# Mutating a nanobody against the Trp operon repressor

The target is the Trp operon repressor from Luteibacter.

Target sequence: MKRRSLDPETPSDSAETSLCEALLGLSSVEEMRAFLHDLCTPAEIEVMVDRWRVVPHLLEGRSYREIHERTAVSITTIGRVARYLNQGNGGYMAAAARRNLGGDA

Starting nanobody, numbered sequentially rather than by an antibody scheme: EVQLVESGGGVVQPGGSLRLSCAASGFTFSKNVMFWYRQAAGIERELIATISGKGYGTYVDSVKGRFTISRDNSENTMYLQMNSLRAEDTGLYYCARLSVGGYVRLYWGQGTLVTVSS

Structure prediction before any mutation:
Amino acid sequence: MKRRSLDPETPSDSAETSLCEALLGLSSVEEMRAFLHDLCTPAEIEVMVDRWRVVPHLLEGRSYREIHERTAVSITTIGRVARYLNQGNGGYMAAAARRNLGGDA
Amino acid sequence: EVQLVESGGGVVQPGGSLRLSCAASGFTFSKNVMFWYRQAAGIERELIATISGKGYGTYVDSVKGRFTISRDNSENTMYLQMNSLRAEDTGLYYCARLSVGGYVRLYWGQGTLVTVSS
Repeated sequence: MKRRSLDPETPSDSAETSLCEALLGLSSVEEMRAFLHDLCTPAEIEVMVDRWRVVPHLLEGRSYREIHERTAVSITTIGRVARYLNQGNGGYMAAAARRNLGGDA
Repeated sequence: EVQLVESGGGVVQPGGSLRLSCAASGFTFSKNVMFWYRQAAGIERELIATISGKGYGTYVDSVKGRFTISRDNSENTMYLQMNSLRAEDTGLYYCARLSVGGYVRLYWGQGTLVTVSS
């Protein structure tokens, strides 16, 4: 017996904006941690944390190899973060600047 | 050989406006995130604005609403429109980019001096 076909809504820029607004509305690290753990799997959290934690090392001018040795984050992940610092959306630098991460090289 | 050349600095009164330019060469400008930094006397350089290759800009709180970063990829040029200038905006203004190749390194121009004084 055939099931009815699904025709789900297509995500839009307004859906992504709504998620961003939800994140901006959280008022503590505790609330943010709870939200991220509800939203994401443990593996997704680990990937995000790994990507973020290498940003200050990169901005300090450390080599990918040195960062790998200090953090155990894969060279592939470090290279991806560096590429987005260079040719991404500017989001890593915006966040780093608000936290005074990185400085003159 | 990467070159970044800032221009448009000068002396203005508080409340005034200036438009800075950054002429870039030696890399694929249109793909790169570009940055404006500034350095007041006795203080380390601070990031003030970013712009993606597609033109999305971000700003630190101290300049948000007063400064506008933009780019013209056909002319390999980035701009910073500075309005409602204050004395604390005085300093050397640098354009910058990051390079990638087994490490990350900032490249800077020579800077252009902005002086806000009565």

Every structure and change in binding described here is a computational prediction, not an experimental observation.

## Round 1: V33Y+Y59E+Y103K

What happens when all three binding loops change, with V33Y in CDR1, Y59E in CDR2 and Y103K in CDR3?

Prediction: The combination is expected to reduce affinity sharply, so the starting design stays.

The binder's Val33 shares a backbone hydrogen bond with the target's Asn86 and nestles against that residue, Gln87, Gly88 and Gly90. Its Tyr59 and Tyr103 make little or no contact. The variant cannot be placed reliably on the target. A tyrosine may be too bulky for position 33, but the three effects cannot be separated.

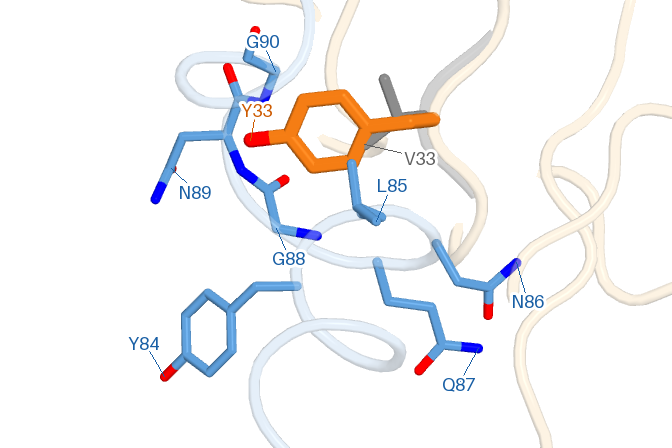
V33Y laid onto the earlier design's pose near target residues Tyr84 to Gly90, with the old side chain gray, the new one orange and the target blue. Dashes in these pictures mark polar contacts in a single prediction; the discussion ignores those that don't recur across predictions.

## Round 2: L98W

How does tryptophan compare with leucine at CDR3 position 98?

Prediction: L98W gives a much poorer predicted binder and is dropped.

Leu98 rests against the target's Leu85, while its backbone hydrogen-bonds to the target's Asn86. With tryptophan, no convincing bound arrangement emerges. The large, rigid indole probably does not fit a space that suits leucine.

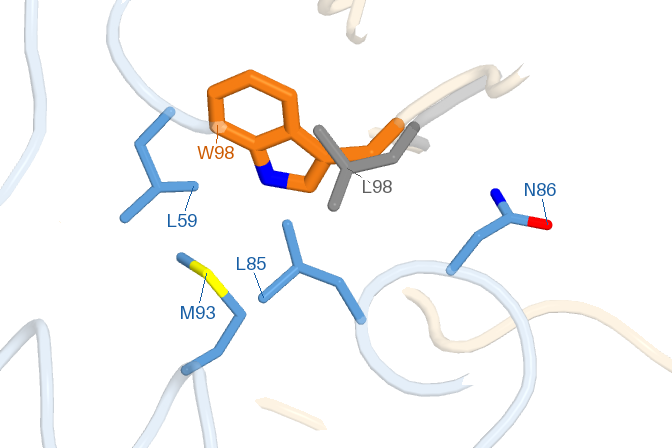
L98W with target residues Leu59, Leu85, Asn86 and Met93.

## Round 3: N32E

What does a longer, negatively charged side chain do at CDR1 position 32?

Prediction: N32E is expected to enhance affinity, and this variant becomes the best design so far.

Asn32 already hydrogen-bonds to the target's Asn86. Glutamate also bonds to that residue and now lies against it as well. Its extra methylene may allow the closer fit, and its carboxylate is a good acceptor for an amide's hydrogens.

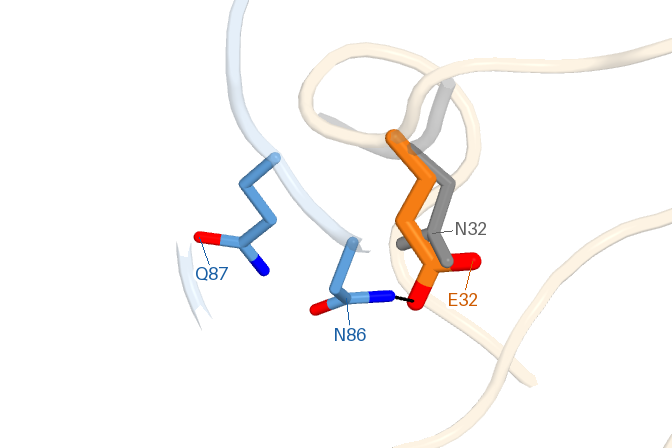
N32E beside the target's Asn86 and Gln87.

## Round 4: F35R

What follows from replacing the binder's Phe35, in CDR1, with arginine?

Prediction: F35R is computed to be strongly unfavorable, so phenylalanine stays.

The ring of Phe35 leans on Met93 in a target helix, a common pairing of aromatic and sulfur-containing side chains. The arginine variant has no dependable modelled position. Burying a charge against this nonpolar surface is the likely cost.

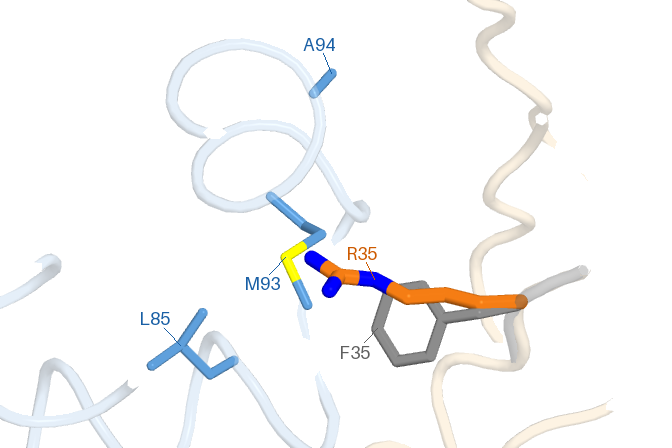
F35R overlaid on the earlier design's pose, with target residues Leu85, Met93 and Ala94.

## Round 5: T50H

How does the design respond to histidine in place of Thr50 in CDR2?

Prediction: T50H makes a better predicted binder and joins N32E in the best design so far.

Threonine contacts only the target's Met93. Histidine spreads across Gly90, Met93 and Ala94 and hydrogen-bonds to the Gly90 backbone, although the binder's Val33 loses touch with the target's Gln87. The flat ring plausibly fills space left open beside the small glycine and alanine.

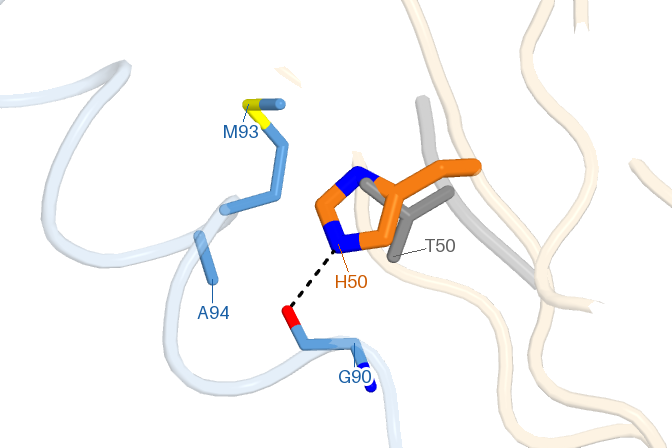
T50H with the target's Gly90, Met93 and Ala94.

## Round 6: Y103S

Does shrinking Tyr103 in CDR3 to serine matter?

Prediction: Y103S leaves expected affinity about the same and is not carried forward.

Both residues merely graze the target from Gly61 to Tyr64, which suggests that the ring contributes little.

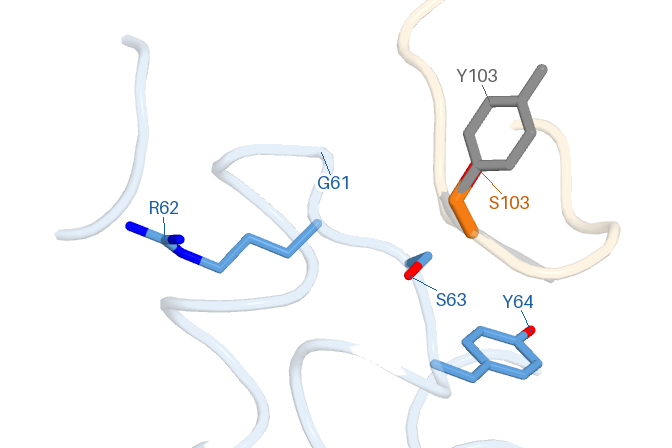
Y103S near target residues Gly61, Arg62, Ser63 and Tyr64.

## Round 7: K31A+E32D+G53K

What comes of combining K31A and E32D in CDR1 with G53K in CDR2?

Prediction: This set is expected to reduce affinity greatly, and none of it is kept.

Beforehand, the binder's Lys31 lies against the target's Gln87, Glu32 bonds to Asn86, and Gly53 just brushes Gly88. Afterward, the complex is too uncertain to read contacts from. Shortening the CDR1 side chains could remove useful contacts, and a lysine at 53 could crowd the target loop, but no single mutation can be blamed.

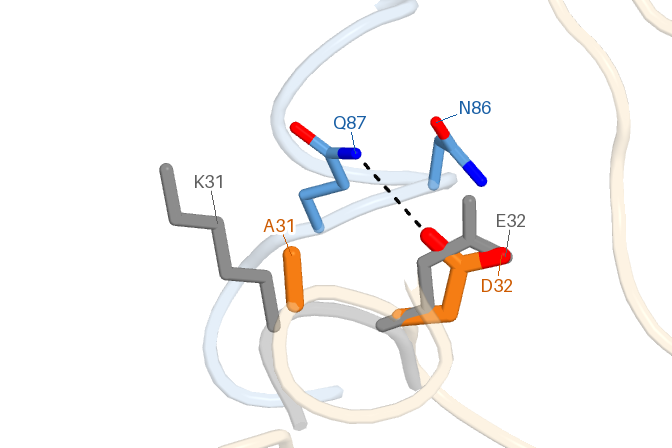
E32D and K31A beside the target's Asn86 and Gln87.

## Round 8: R97P

What is the effect of exchanging Arg97 in CDR3 for proline?

Prediction: The R97P variant is a far poorer predicted binder, so arginine remains.

Arg97 hardly reaches the target's Asn86, so direct contacts do not explain why the variant finds no reliable placement. Proline restricts the backbone and removes an amide hydrogen, which may distort CDR3 and displace the neighboring Leu98.

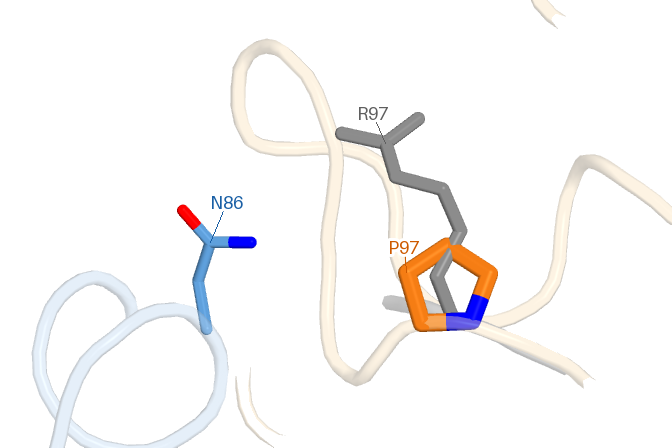
R97P superimposed on the earlier design's pose, near the target's Asn86.

## Round 9: Y103M

How does a flexible methionine fare at the binder's position 103?

Prediction: Y103M is computed to be roughly neutral, and tyrosine stays.

Methionine settles against the target's Ser63, where tyrosine only skims the surface. That contact with a small polar residue is apparently worth little.

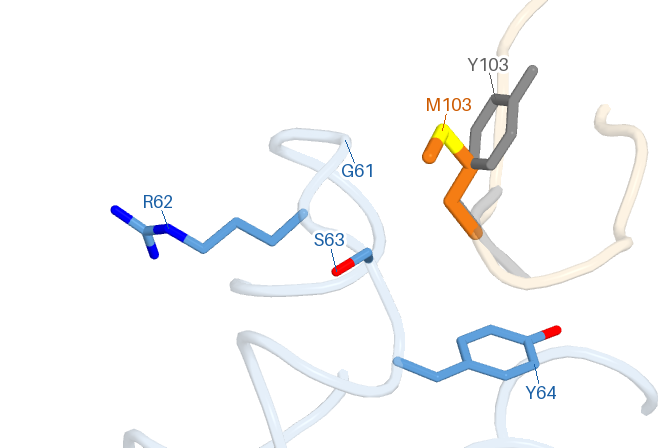
Y103M alongside the target stretch from Gly61 to Tyr64.

## Round 10: K31L

What if Lys31 in CDR1 becomes an uncharged leucine?

Prediction: Expected affinity is essentially unchanged with K31L, which is not adopted.

Either side chain rests on the target's Gln87. Lysine probably makes this contact through its hydrocarbon portion, which leucine can mimic, so the charge seems dispensable.

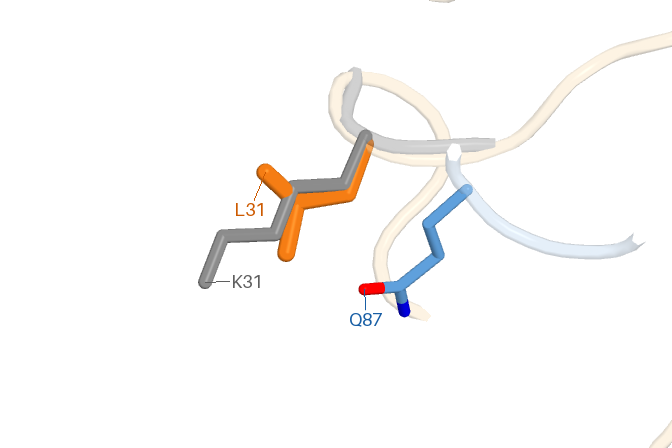
K31L next to the target's Gln87.

## Round 11: V33I+G57A+S99I

How do V33I in CDR1, G57A in CDR2 and S99I in CDR3 perform together?

Prediction: The trio is computed to be favorable, and all three enter the best design so far.

Ile33 keeps the backbone hydrogen bond to the target's Asn86, and its packing shifts from Gly88 and Gly90 to Asn86, Gln87 and Gly88. Binder position 57 has no lasting contact before or after, and Ile99 gives up serine's faint touch on Asn86. Elsewhere, the binder's Tyr56 now meets the target's Asn89, while His50 loses its bond to the Gly90 backbone.

Ile33 is a plausible contributor, being slightly larger than valine and similarly branched. However, the other mutations could act through loop shape, so the credit belongs to the set.

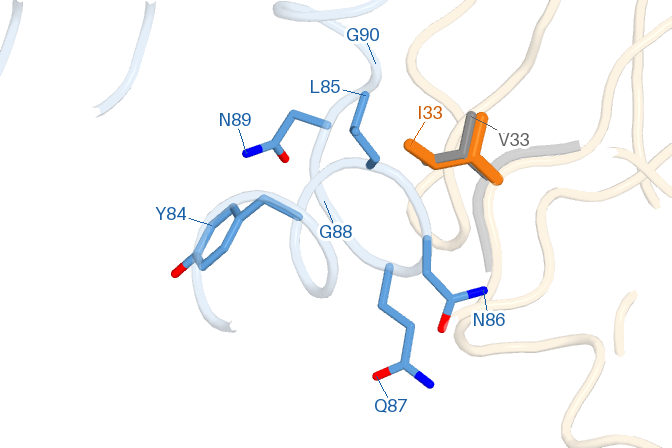
V33I with target residues Tyr84 through Gly90.

## Round 12: E32Y+I33V+H50T

What happens when binder position 32 takes a tyrosine while 33 and 50 return to valine and threonine?

Prediction: These mutations are expected to reduce affinity and are set aside.

Tyr32 contacts the target's Asn86 and Gln87, but its hydrogen bond goes to Gln87 instead of Asn86. Val33 preserves isoleucine's contacts and adds the target's Gly90. Thr50 scarcely reaches Met93, giving up histidine's broad coverage of the target.

The binder also loses the contacts made by Lys31 and Tyr56, and its Leu98 trades a backbone hydrogen bond to Asn86 for simple packing. Losing His50 is a reasonable suspect given round 5, though it is not isolated here.

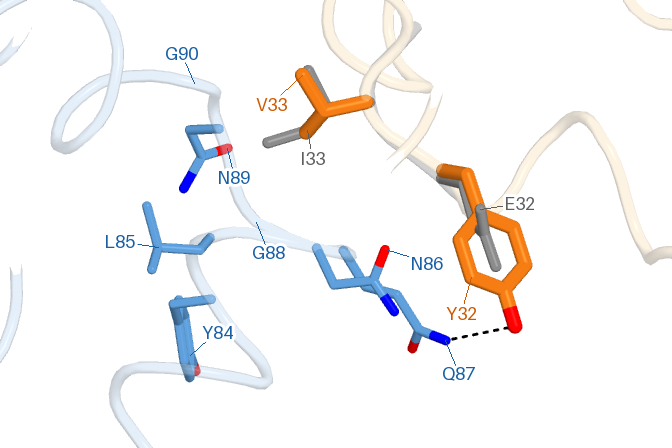
I33V and E32Y beside the target segment from Tyr84 to Gly90.

## Round 13: E32Y+F35Y+Y103S

How does E32Y behave alongside F35Y in CDR1 and Y103S in CDR3?

Prediction: The variant is a comparable predicted binder, and the best design so far stands.

Tyr32 again bonds to the target's Gln87, with the same changes at the binder's Lys31 and Leu98. Tyr35 stays against the target's Met93 and adds a hydrogen bond to the Leu85 backbone, while Ser103 remains peripheral.

Unlike arginine, tyrosine preserves an aromatic ring at 35, which may be why it is tolerated. Its new bond could offset a cost at 32, or both mutations could be nearly neutral.

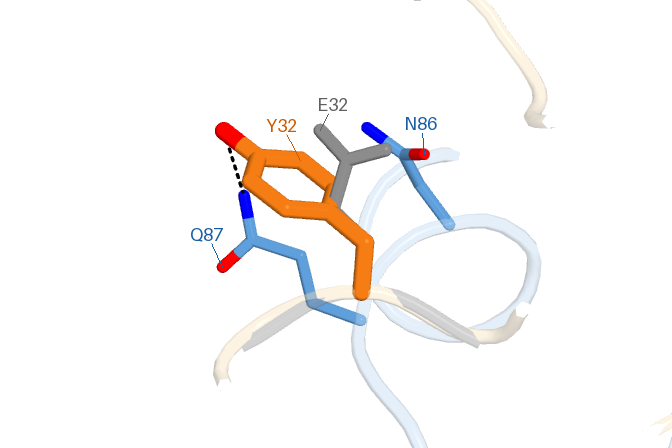
E32Y with target residues Asn86 and Gln87.

## Round 14: Y103F

Does removing just the hydroxyl from the binder's Tyr103 make a difference?

Prediction: No appreciable change in affinity is expected from Y103F, so tyrosine is retained.

Phenylalanine makes the same glancing approach to target residues Gly61 through Tyr64. As with serine and methionine, the side chain seems to have little to do here.

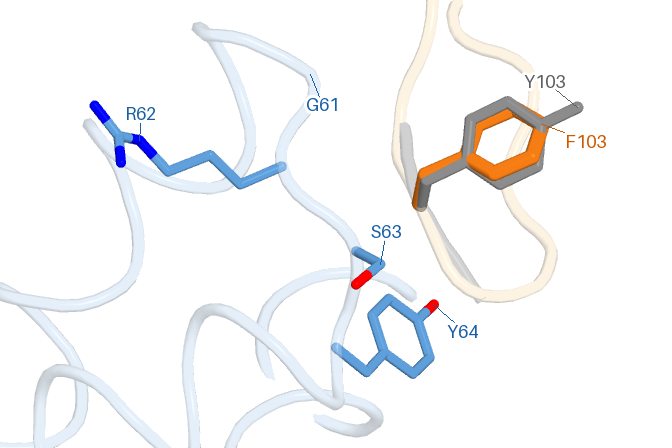
Y103F near the target's Gly61, Arg62, Ser63 and Tyr64.

## Round 15: I99G

What does replacing Ile99 in CDR3 with glycine do?

Prediction: Computed binding holds about level with I99G, and isoleucine stays.

Ile99 has no consistent partner on the target, and glycine only brushes Asn86. Since the whole side chain can go, it is unlikely to be the source of the gain in round 11.

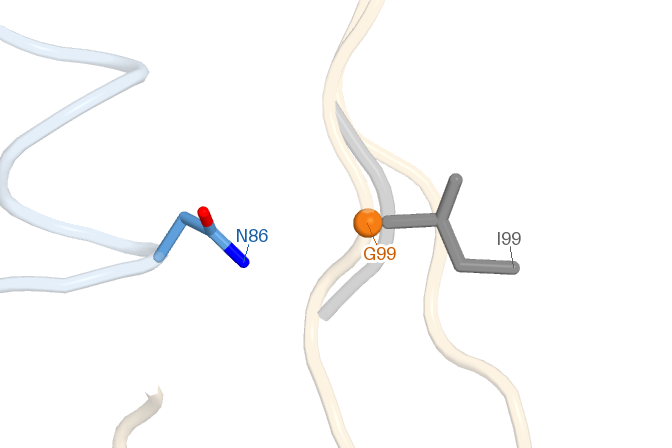
I99G near the target's Asn86.

## Round 16: T58S

How does serine compare with threonine at CDR2 position 58?

Prediction: T58S is computed to be about neutral and is not kept.

Thr58 sits against the target's Ala94 in the starting design, but by now the contact is marginal, as is serine's. The extra methyl group appears to add little.

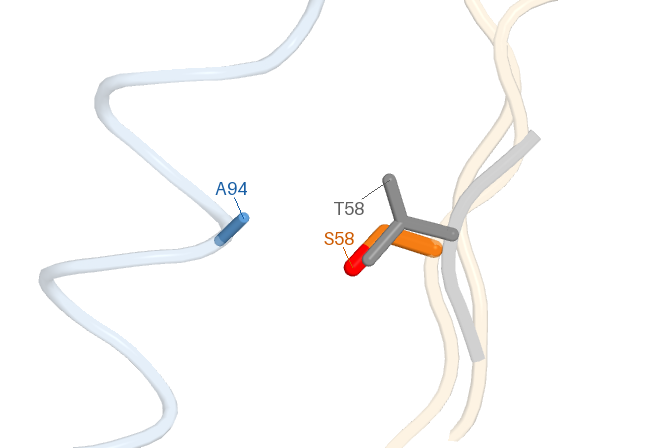
T58S beside the target's Ala94.

## The resulting design: N32E+V33I+T50H+G57A+S99I

The best design overall comes from round 11. It is a far better predicted binder than the start, although confidence in its modelled interface is only moderate.

Final sequence: EVQLVESGGGVVQPGGSLRLSCAASGFTFSKEIMFWYRQAAGIERELIAHISGKGYATYVDSVKGRFTISRDNSENTMYLQMNSLRAEDTGLYYCARLIVGGYVRLYWGQGTLVTVSS

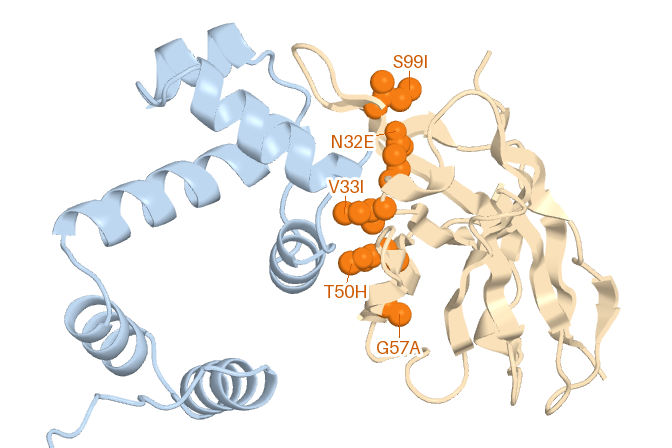
The whole final complex, with the target pale blue, the binder pale orange and the side chains that differ from the start as orange spheres.

## What this target wants from a binder

The predictions favor a close fit around the target's Asn86, which hydrogen-bonds with the binder's Glu32 and the backbones of Ile33 and Leu98. Glutamate is preferred to asparagine at 32, and medium-sized aliphatic side chains suit 33 and 98. Around the target's Met93, they favor rings: phenylalanine, or possibly tyrosine, at binder position 35, and histidine at 50. Histidine's packing persists in the final design even though its hydrogen bond does not.

Other modelled contacts involve binder residues that are never varied. Val100 and Val104 cover the target's Ala82, with Val104 also reaching Leu58. The Gly102 backbone pairs with that of the target's Tyr64, and the framework's Asp61 forms a salt bridge with the target's Arg98. At the margins, binder positions 31, 58, 99 and 103 accept the single substitutions tried with little predicted effect.

The predictions argue against tryptophan at 98, arginine at 35 and proline at 97. Less certainly, because these appear only in combinations, they also disfavor tyrosine at 33 and shortening 31 and 32 while placing lysine at 53.